# Ranking antibody Fv variants against a Campylobacter plasmid addiction system poison protein

The target is the plasmid addiction system poison protein from Campylobacter.

Target sequence: MSYKLEFDSNVTKDFKLIGKNEAKNILAFLENFIQDFNEELEKQLLINERLKALKGEWYGFYRLKYRSFRVIYKKEKEKLVIFVVRVGNRKNVYK

Starting Fv, numbered sequentially along each chain: VH: QVQLVQSGAEVKKPGASVKVSCKASGYTFTDFAIHWVRQAPGQGLEWMGYIIPRFNSIKYNEKFRGKATMTSDTSASTAYMELSSLRSDDTAVYYCARANPMSDGMDYWGQGTTVTVSS VL: DIVMTQSPSTLSASVGDRVTITCKASQDIEMNLAWYQQKPGKAPKLLISDADSLESGVPSRFSGSGSGTEFTLTISSLQPDDFATYFCQQSYSRSHTFGQGTKLEIK

Computed backbone of the complex, before any changes:
Amino acid sequence: MSYKLEFDSNVTKDFKLIGKNEAKNILAFLENFIQDFNEELEKQLLINERLKALKGEWYGFYRLKYRSFRVIYKKEKEKLVIFVVRVGNRKNVYK
Amino acid sequence: QVQLVQSGAEVKKPGASVKVSCKASGYTFTDFAIHWVRQAPGQGLEWMGYIIPRFNSIKYNEKFRGKATMTSDTSASTAYMELSSLRSDDTAVYYCARANPMSDGMDYWGQGTTVTVSS
Amino acid sequence: DIVMTQSPSTLSASVGDRVTITCKASQDIEMNLAWYQQKPGKAPKLLISDADSLESGVPSRFSGSGSGTEFTLTISSLQPDDFATYFCQQSYSRSHTFGQGTKLEIK
């Protein structure tokens, strides 16, 4: 069971705002994340609060922590896809 | 640099309508929710609803269904709230606020628009 | 709707005091709670998100705790700038609600 990583077209703008070096680091993190992704890893990340199932107006999305950054994704289980819709820091404010 | 700038104060007679604008800058307007919150004189904060401009996804507080209409213009990065059939108890400050999926709160607020309804 | 009940409604305190404001939810909202500060004539300011996460630029004397149905905002050593009205707000349901507010006044 192997999930694939896909990105919404809007994420290109997010990476531009973040900057080249940090975008590379985030992409490396996500590539490692997807290699190991399964239901047990997901469960452990929820327990340790590195992953949150979003509520309210964002129901159906997940927020994944990486250093000062957050990755917002949707899980498309039937396609085995982690679909990233946003990447940014907590305030979405960059130098 | 994130900024929400609201339209100016309005004085209206009972029965009229008012449309408040909230112009966003410094971020990708369509990717965040805009909430509307009112505060009557001397009172607390009252949530009115939200719009997510990308999907025109709208949720109203049931108290304001039929009273408030929330819309957006993505080309102008502007959210709107129209109040119809105004009564004196609609007198309040009306705020727009951005909700960020990266956190659990409304992180940037407009300056507020005072709507006064009097005969 | 999820009812958010704050206590006390008004709190009188002196500079340097430790103060605690409580917010109770009518159902389990997990950690989906925010705290706001509002001064007269101003828009609310986000202090704490996710129940216990301090927002950037907010002094470290502010802290949040709690989960489920009971939450607290604590100011460890009250400063003159902290006299304001404080609101909690849940974002667990699509229909958000605020607490009724707590006015913090100088004693």

No experiment stands behind the structures or binding outcomes described here; all are computed predictions.

## Round 1: VH Y27->F/R98->Q

Neither VH Y27 in CDR-H1 nor VH R98 in CDR-H3 keeps steady contact with the target. Engineered into the starting design, these substitutions tighten predicted binding, and the variant becomes the incumbent.

VH F27 and Q98 both rest against target Y94. Shedding a hydroxyl and a charge may make a better seat for that ring, though neither substitution can be credited alone.

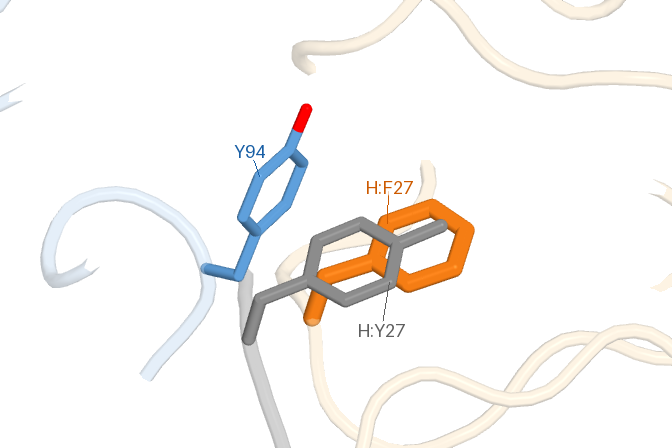
VH Y27->F beside target Y94, with the old side chain gray, the new one orange and the target blue. Here and below, any dashes link polar atoms that lie close in one sampled model; only those that persist from model to model count as bonds in the text.

## Round 2: VH Y50->F/VL R94->L

VH Y50 in CDR-H2 lies against target E57, and VL R94 in CDR-L3 against target G56. Consider making both more hydrophobic. Relative to the incumbent, predicted affinity is lowered, and the pair is dropped.

VH F50 still meets target E57, but VL L94 only grazes target G56 and E57. This acidic loop may prefer the hydroxyl, the positive charge or both.

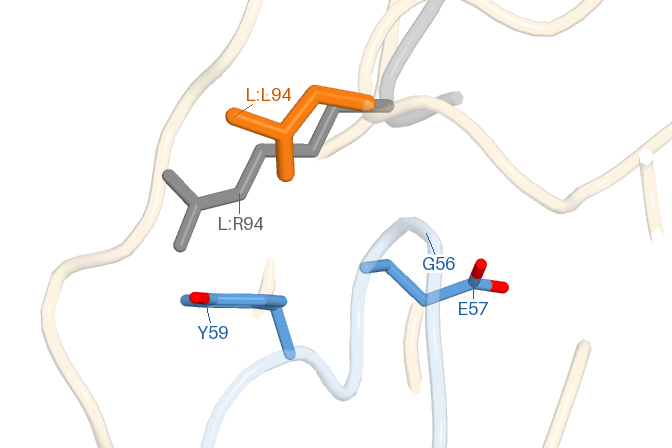
VL R94->L near target G56, E57 and Y59.

## Round 3: VH N100->Q/VH M102->L/VL S93->G

In CDR-H3, VH N100 hydrogen-bonds to target Y94, while VH M102 spreads across target R70, I72, R86 to G88 and V93, its backbone bonding to R63. VL S93 brushes target G56. The binder bearing these substitutions is predicted to underperform the incumbent by far, and is set aside.

It cannot be placed reliably on the target. Branched leucine might fit the target's strands poorly, but the other substitutions could equally be responsible.

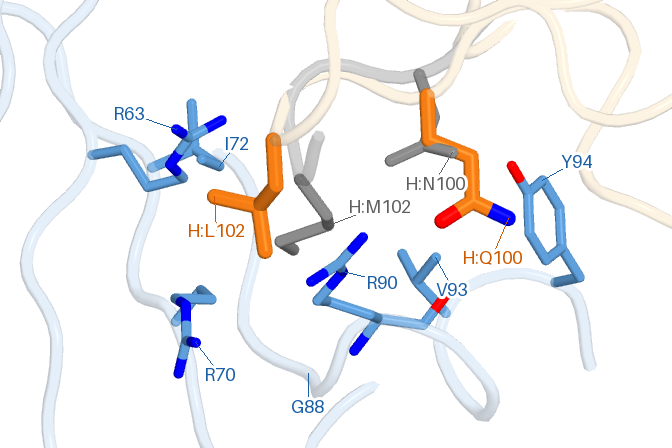
VH M102->L/N100->Q overlaid on the incumbent's pose, near target R63, R70, I72 and Y94.

## Round 4: VH F27->N/R54->Y

VH F27 touches target Y94, and VH R54 in CDR-H2 forms a salt bridge with target D8. When these substitutions enter the incumbent, predicted binding is left essentially unchanged, and neither is kept.

VH N27 merely skims target N92, while VH Y54 presses against target D8 and hydrogen-bonds to it. Hydrogen bonds from VH M102 to target R63 and from VL N32 to target K52 disappear. Tyrosine's contacts may offset the losses.

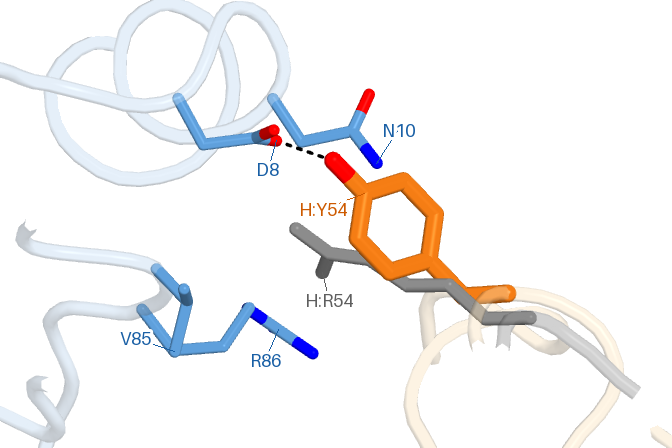
VH R54->Y near target D8, N10, V85 and R86.

## Round 5: VH F55->L

VH F55 in CDR-H2 leans on target F61. Computed affinity after the substitution stands level with that of the incumbent, so phenylalanine stays.

VH L55 reaches the same ring, suggesting that this hydrophobic contact does not need an aromatic partner.

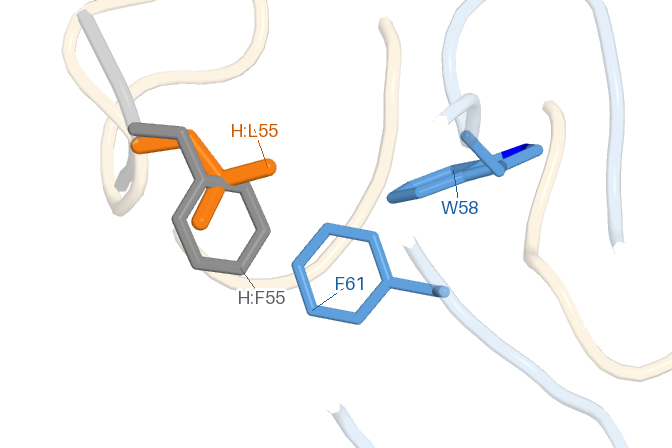
VH F55->L beside target W58 and F61.

## Round 6: VH R54->K/Q98->R/S103->R

VH R54 pairs with target D8, VH Q98 touches target Y94, and VH S103 in CDR-H3 grazes target R63 and R90. Given these substitutions, predicted binding rises. The variant becomes the incumbent, with the starting arginine back at VH 98.

VH K54 keeps the salt bridge, packs against target D8 and hydrogen-bonds to the backbone of target V85. VH R98 and R103 only brush target Y94 and R63, respectively. VH D31 gains a backbone hydrogen bond to target R86 but nears the like charge of target D14. Salt bridges vanish between VH D104 and target K52, and between VL D50 and target K52 and R63. Lysine's snug fit may contribute, but these mixed changes do not settle the cause.

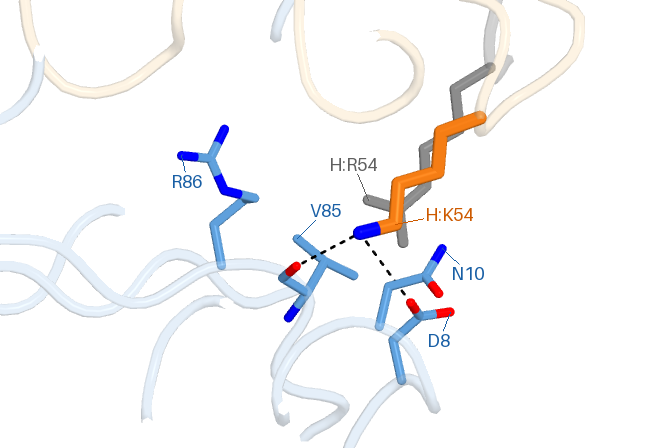
VH R54->K near target D8, N10, V85 and R86.

## Round 7: VH K54->N

VH K54 engages both target D8 and the backbone of target V85. Engineered into the incumbent, asparagine loosens predicted binding, so lysine remains.

VH N54 offers only a hydrogen bond to target D8. Short and neutral, it probably supplies neither the charge pairing of lysine and arginine nor the packing of tyrosine.

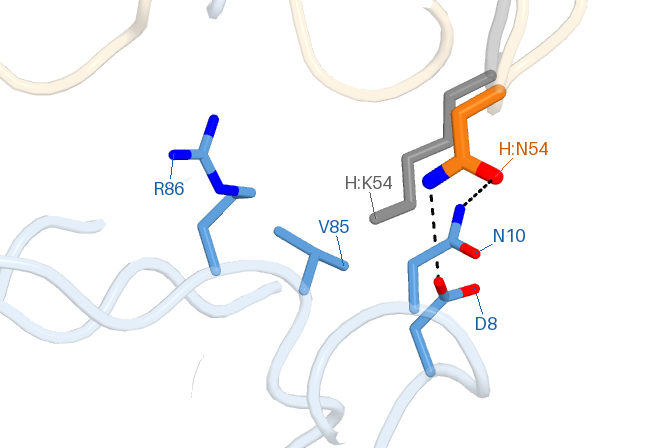
VH K54->N near target D8, N10, V85 and R86.

## Round 8: VH N100->D

In the current incumbent, VH N100 makes a backbone hydrogen bond with target W58. Consider aspartate, similar in shape but negatively charged. Predicted affinity is raised, and this variant takes over as the incumbent.

VH D100 forms a salt bridge with target R86, which gives up its salt bridge and hydrogen bond with VH D31. VH T30 gains a hydrogen bond to target N10, and VH K54 loses its bond to target V85. The likely benefit is a negative charge beside the target's arginine-rich strands.

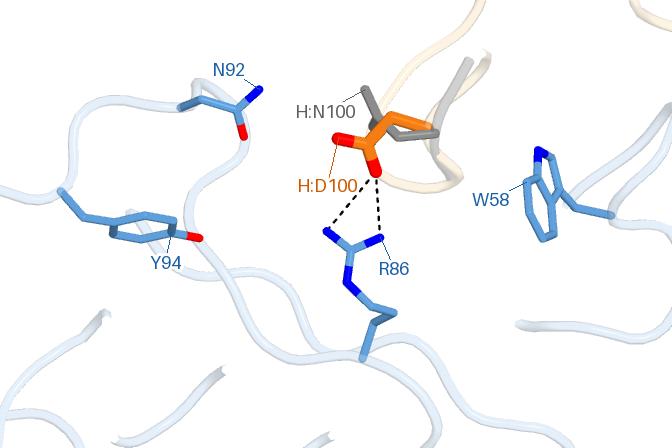
VH N100->D among target W58, R86, N92 and Y94.

## Round 9: VH Y50->K/R98->T/P101->F

VH Y50 meets target E57, and VH R98 skims target N92. VH P101 in CDR-H3 nestles against target W58 and I72, its backbone bonding to target R63. The binder bearing all three substitutions is predicted to fall far short of the incumbent, which stays.

No dependable model of the complex emerges. Replacing compact, rigid proline with a bulky ring could distort the loop, although its effect is not isolated here.

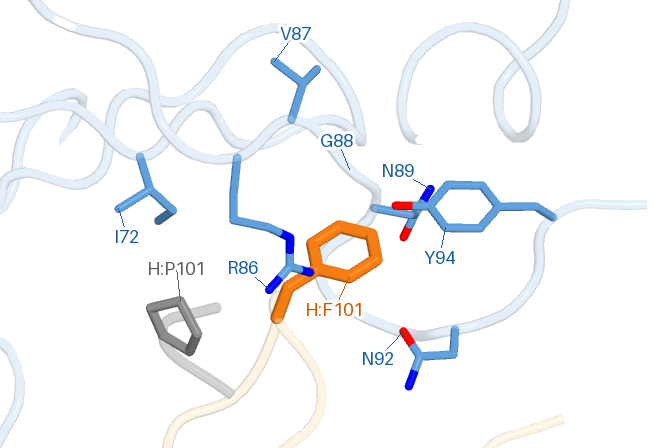
VH P101->F overlaid on the incumbent's pose, near target I72, R86, V87 and G88.

## Round 10: VH I52->H/M102->E

VH I52 in CDR-H2 contacts target E57 and W58, while VH M102 covers target R70, I72 and R86 to G88. When this pair is introduced into the incumbent, predicted binding is greatly weakened, and both are discarded.

The variant's position on the target is uncertain. Both substitutions put polar groups where nonpolar ones were packed, and the cost of stripping away their water may outweigh any attraction between glutamate and the target's arginines.

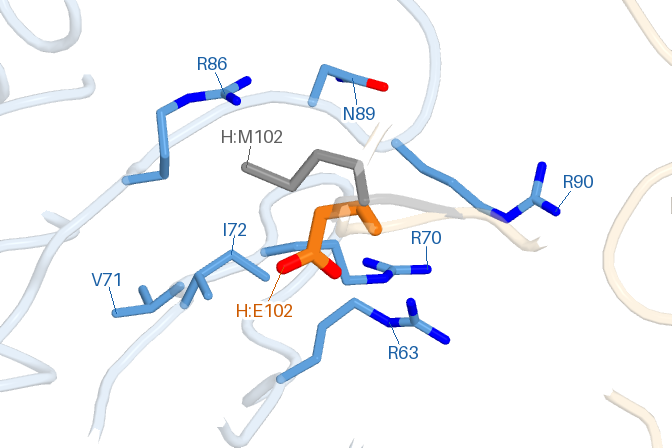
VH M102->E overlaid on the incumbent's pose, near target R63, R70, I72 and R86.

## Round 11: VH D31->S/Y50->K

VH D31 in CDR-H1 hydrogen-bonds to target N10 and touches target R86, though it lies near the target's acidic D8 and D14. VH Y50 rests on target E57. Computed affinity after these substitutions stands far below that of the incumbent, so neither is carried forward.

There is no trustworthy bound structure to inspect. VH Y50->K also appears in round 9, which casts suspicion on lysine despite the nearby acid, but it is not tested alone.

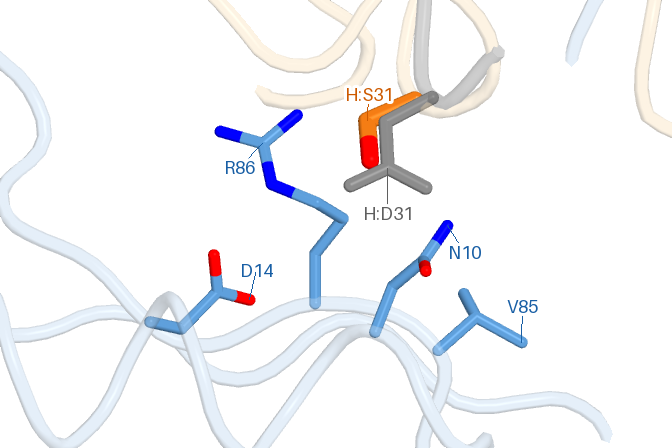
VH D31->S overlaid on the incumbent's pose, near target N10, D14, V85 and R86.

## Round 12: VL E30->W

VL E30 in CDR-L1 makes only glancing contact with target K55. Given tryptophan here, predicted binding drops, and glutamate is retained.

VL W30 finds no steady partner. The contacts explain little, though a longer-range attraction to the target's lysine may have been lost.

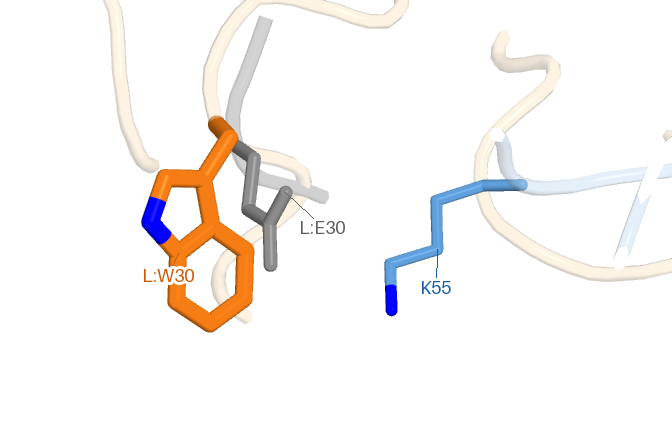
VL E30->W near target K55.

## Round 13: VL S93->D

VL S93 in CDR-L3 scarcely reaches target G56. Engineered into the incumbent, aspartate preserves predicted binding and is not adopted.

VL D93 has the same faint contact, so its side chain probably adds little to the interface.

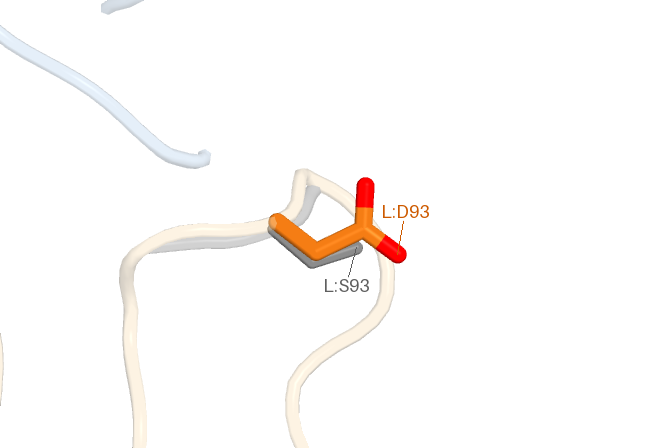
VL S93->D, with no target residue close enough to be drawn.

## Round 14: VH F55->Y

VH F55 now lies against target F61 and V85. Consider adding a hydroxyl to its ring. Predicted affinity is neither raised nor lowered, and the incumbent holds.

VH Y55 keeps target F61 but leaves V85. VH D104 and VL N32 regain bonds to target K52, while VH T30 loses its bond to target N10 and VH D31 and K54 ease away from target D8. As with leucine, covering target F61 seems sufficient.

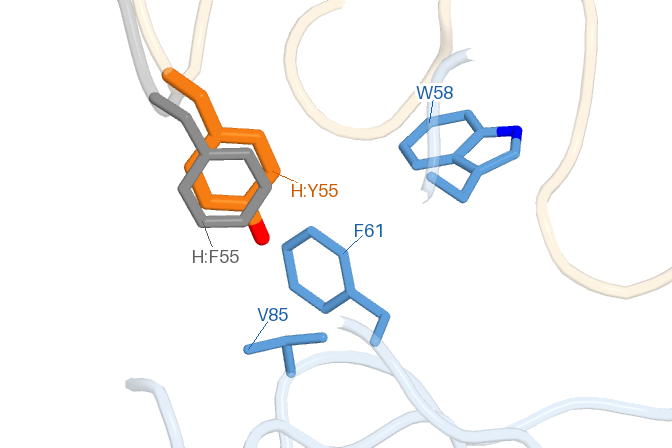
VH F55->Y beside target W58, F61 and V85.

## Round 15: VH M102->F

VH M102 spans target R70, I72 and R86 to G88, with a backbone hydrogen bond to target R63. The binder bearing phenylalanine is predicted to perform like the incumbent, so methionine stays.

VH F102 retains those contacts and adds target V93. Target R86 trades its salt bridge with VH D100 for one with VH D31 and parts from VH F32, while VH D100 gains a backbone bond to target W58. The site appears to accept a larger hydrophobic group without rewarding it.

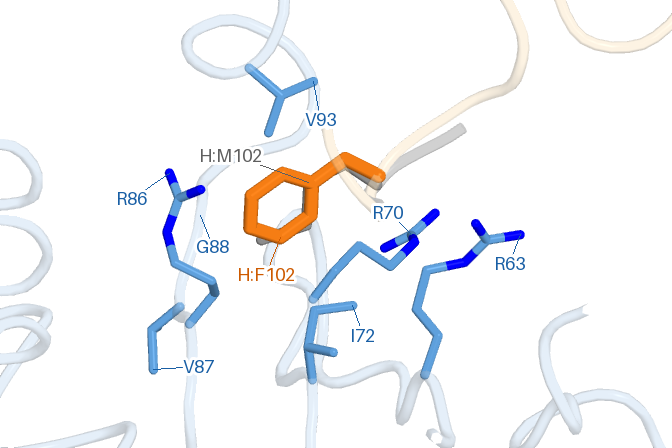
VH M102->F among target R63, R70, I72, R86 and V93.

## Round 16: VH K54->L/VH P101->I/VL R94->D

VH K54 pairs with target D8, VH P101 sits against target W58 and I72, and VL R94 lies along target G56 and Y59. When these substitutions are introduced, predicted binding is severely weakened, and the incumbent remains.

The variant has no convincing bound arrangement. A lost salt bridge, a less rigid CDR-H3 and a new acid near target E57 are all plausible causes that cannot be separated.

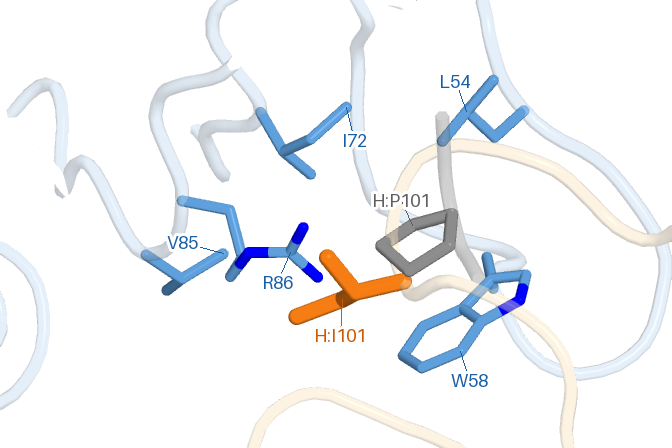
VH P101->I overlaid on the incumbent's pose, near target L54, W58, I72, V85 and R86.

## The design with VH Y27->F/R54->K/N100->D/S103->R

The incumbent from round 8 ranks best overall, with predicted binding far better than that of the starting design.

Final sequence: VH: QVQLVQSGAEVKKPGASVKVSCKASGFTFTDFAIHWVRQAPGQGLEWMGYIIPKFNSIKYNEKFRGKATMTSDTSASTAYMELSSLRSDDTAVYYCARADPMRDGMDYWGQGTTVTVSS VL: DIVMTQSPSTLSASVGDRVTITCKASQDIEMNLAWYQQKPGKAPKLLISDADSLESGVPSRFSGSGSGTEFTLTISSLQPDDFATYFCQQSYSRSHTFGQGTKLEIK

Its interface is modelled with confidence. VH K54 pairs with target D8 and VH D100 with target R86. VH R103 lies against target R90 and hydrogen-bonds to its backbone, while VH F27 no longer shows a steady contact.

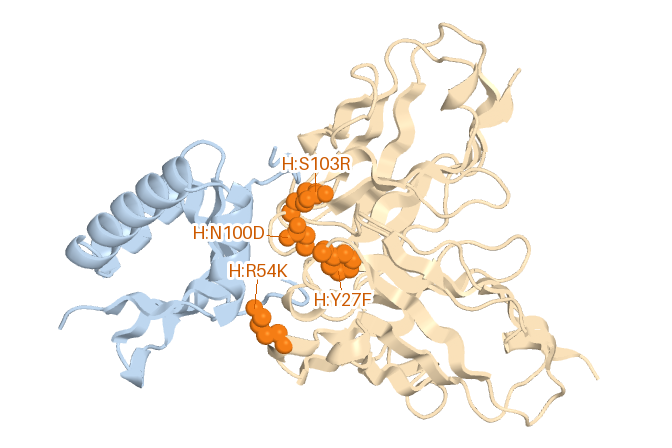
The whole final complex, with the target pale blue, the binder pale orange and side chains that differ from the start as orange spheres.

## What this target wants from a binder

The predictions favor a nonpolar center, with VH I52 and P101 against target W58, and methionine or phenylalanine at VH 102 across the strands around target I72. Around it they favor matched charges: lysine at VH 54 for target D8, aspartate at VH 100 near target R86 and, for less clear reasons, glutamate at VL 30.

They also favor keeping VH Y50 and VL R94 along the target's G56 and E57 loop. There, VH H35 and VL H96 hydrogen-bond to target E57, and the backbones of VL S91 and Y92 hold target G56. These supporting residues go untested, as does VL D50, which pairs with target R90. VH 55 tolerates leucine or tyrosine, and VL 93 tolerates aspartate.

The predictions disfavor asparagine at VH 54 and tryptophan at VL 30. Every large predicted loss involves lysine at VH 50, replacement of VH P101, or leucine or glutamate at VH 102. Those substitutions look best avoided, although each is seen only in combination with others.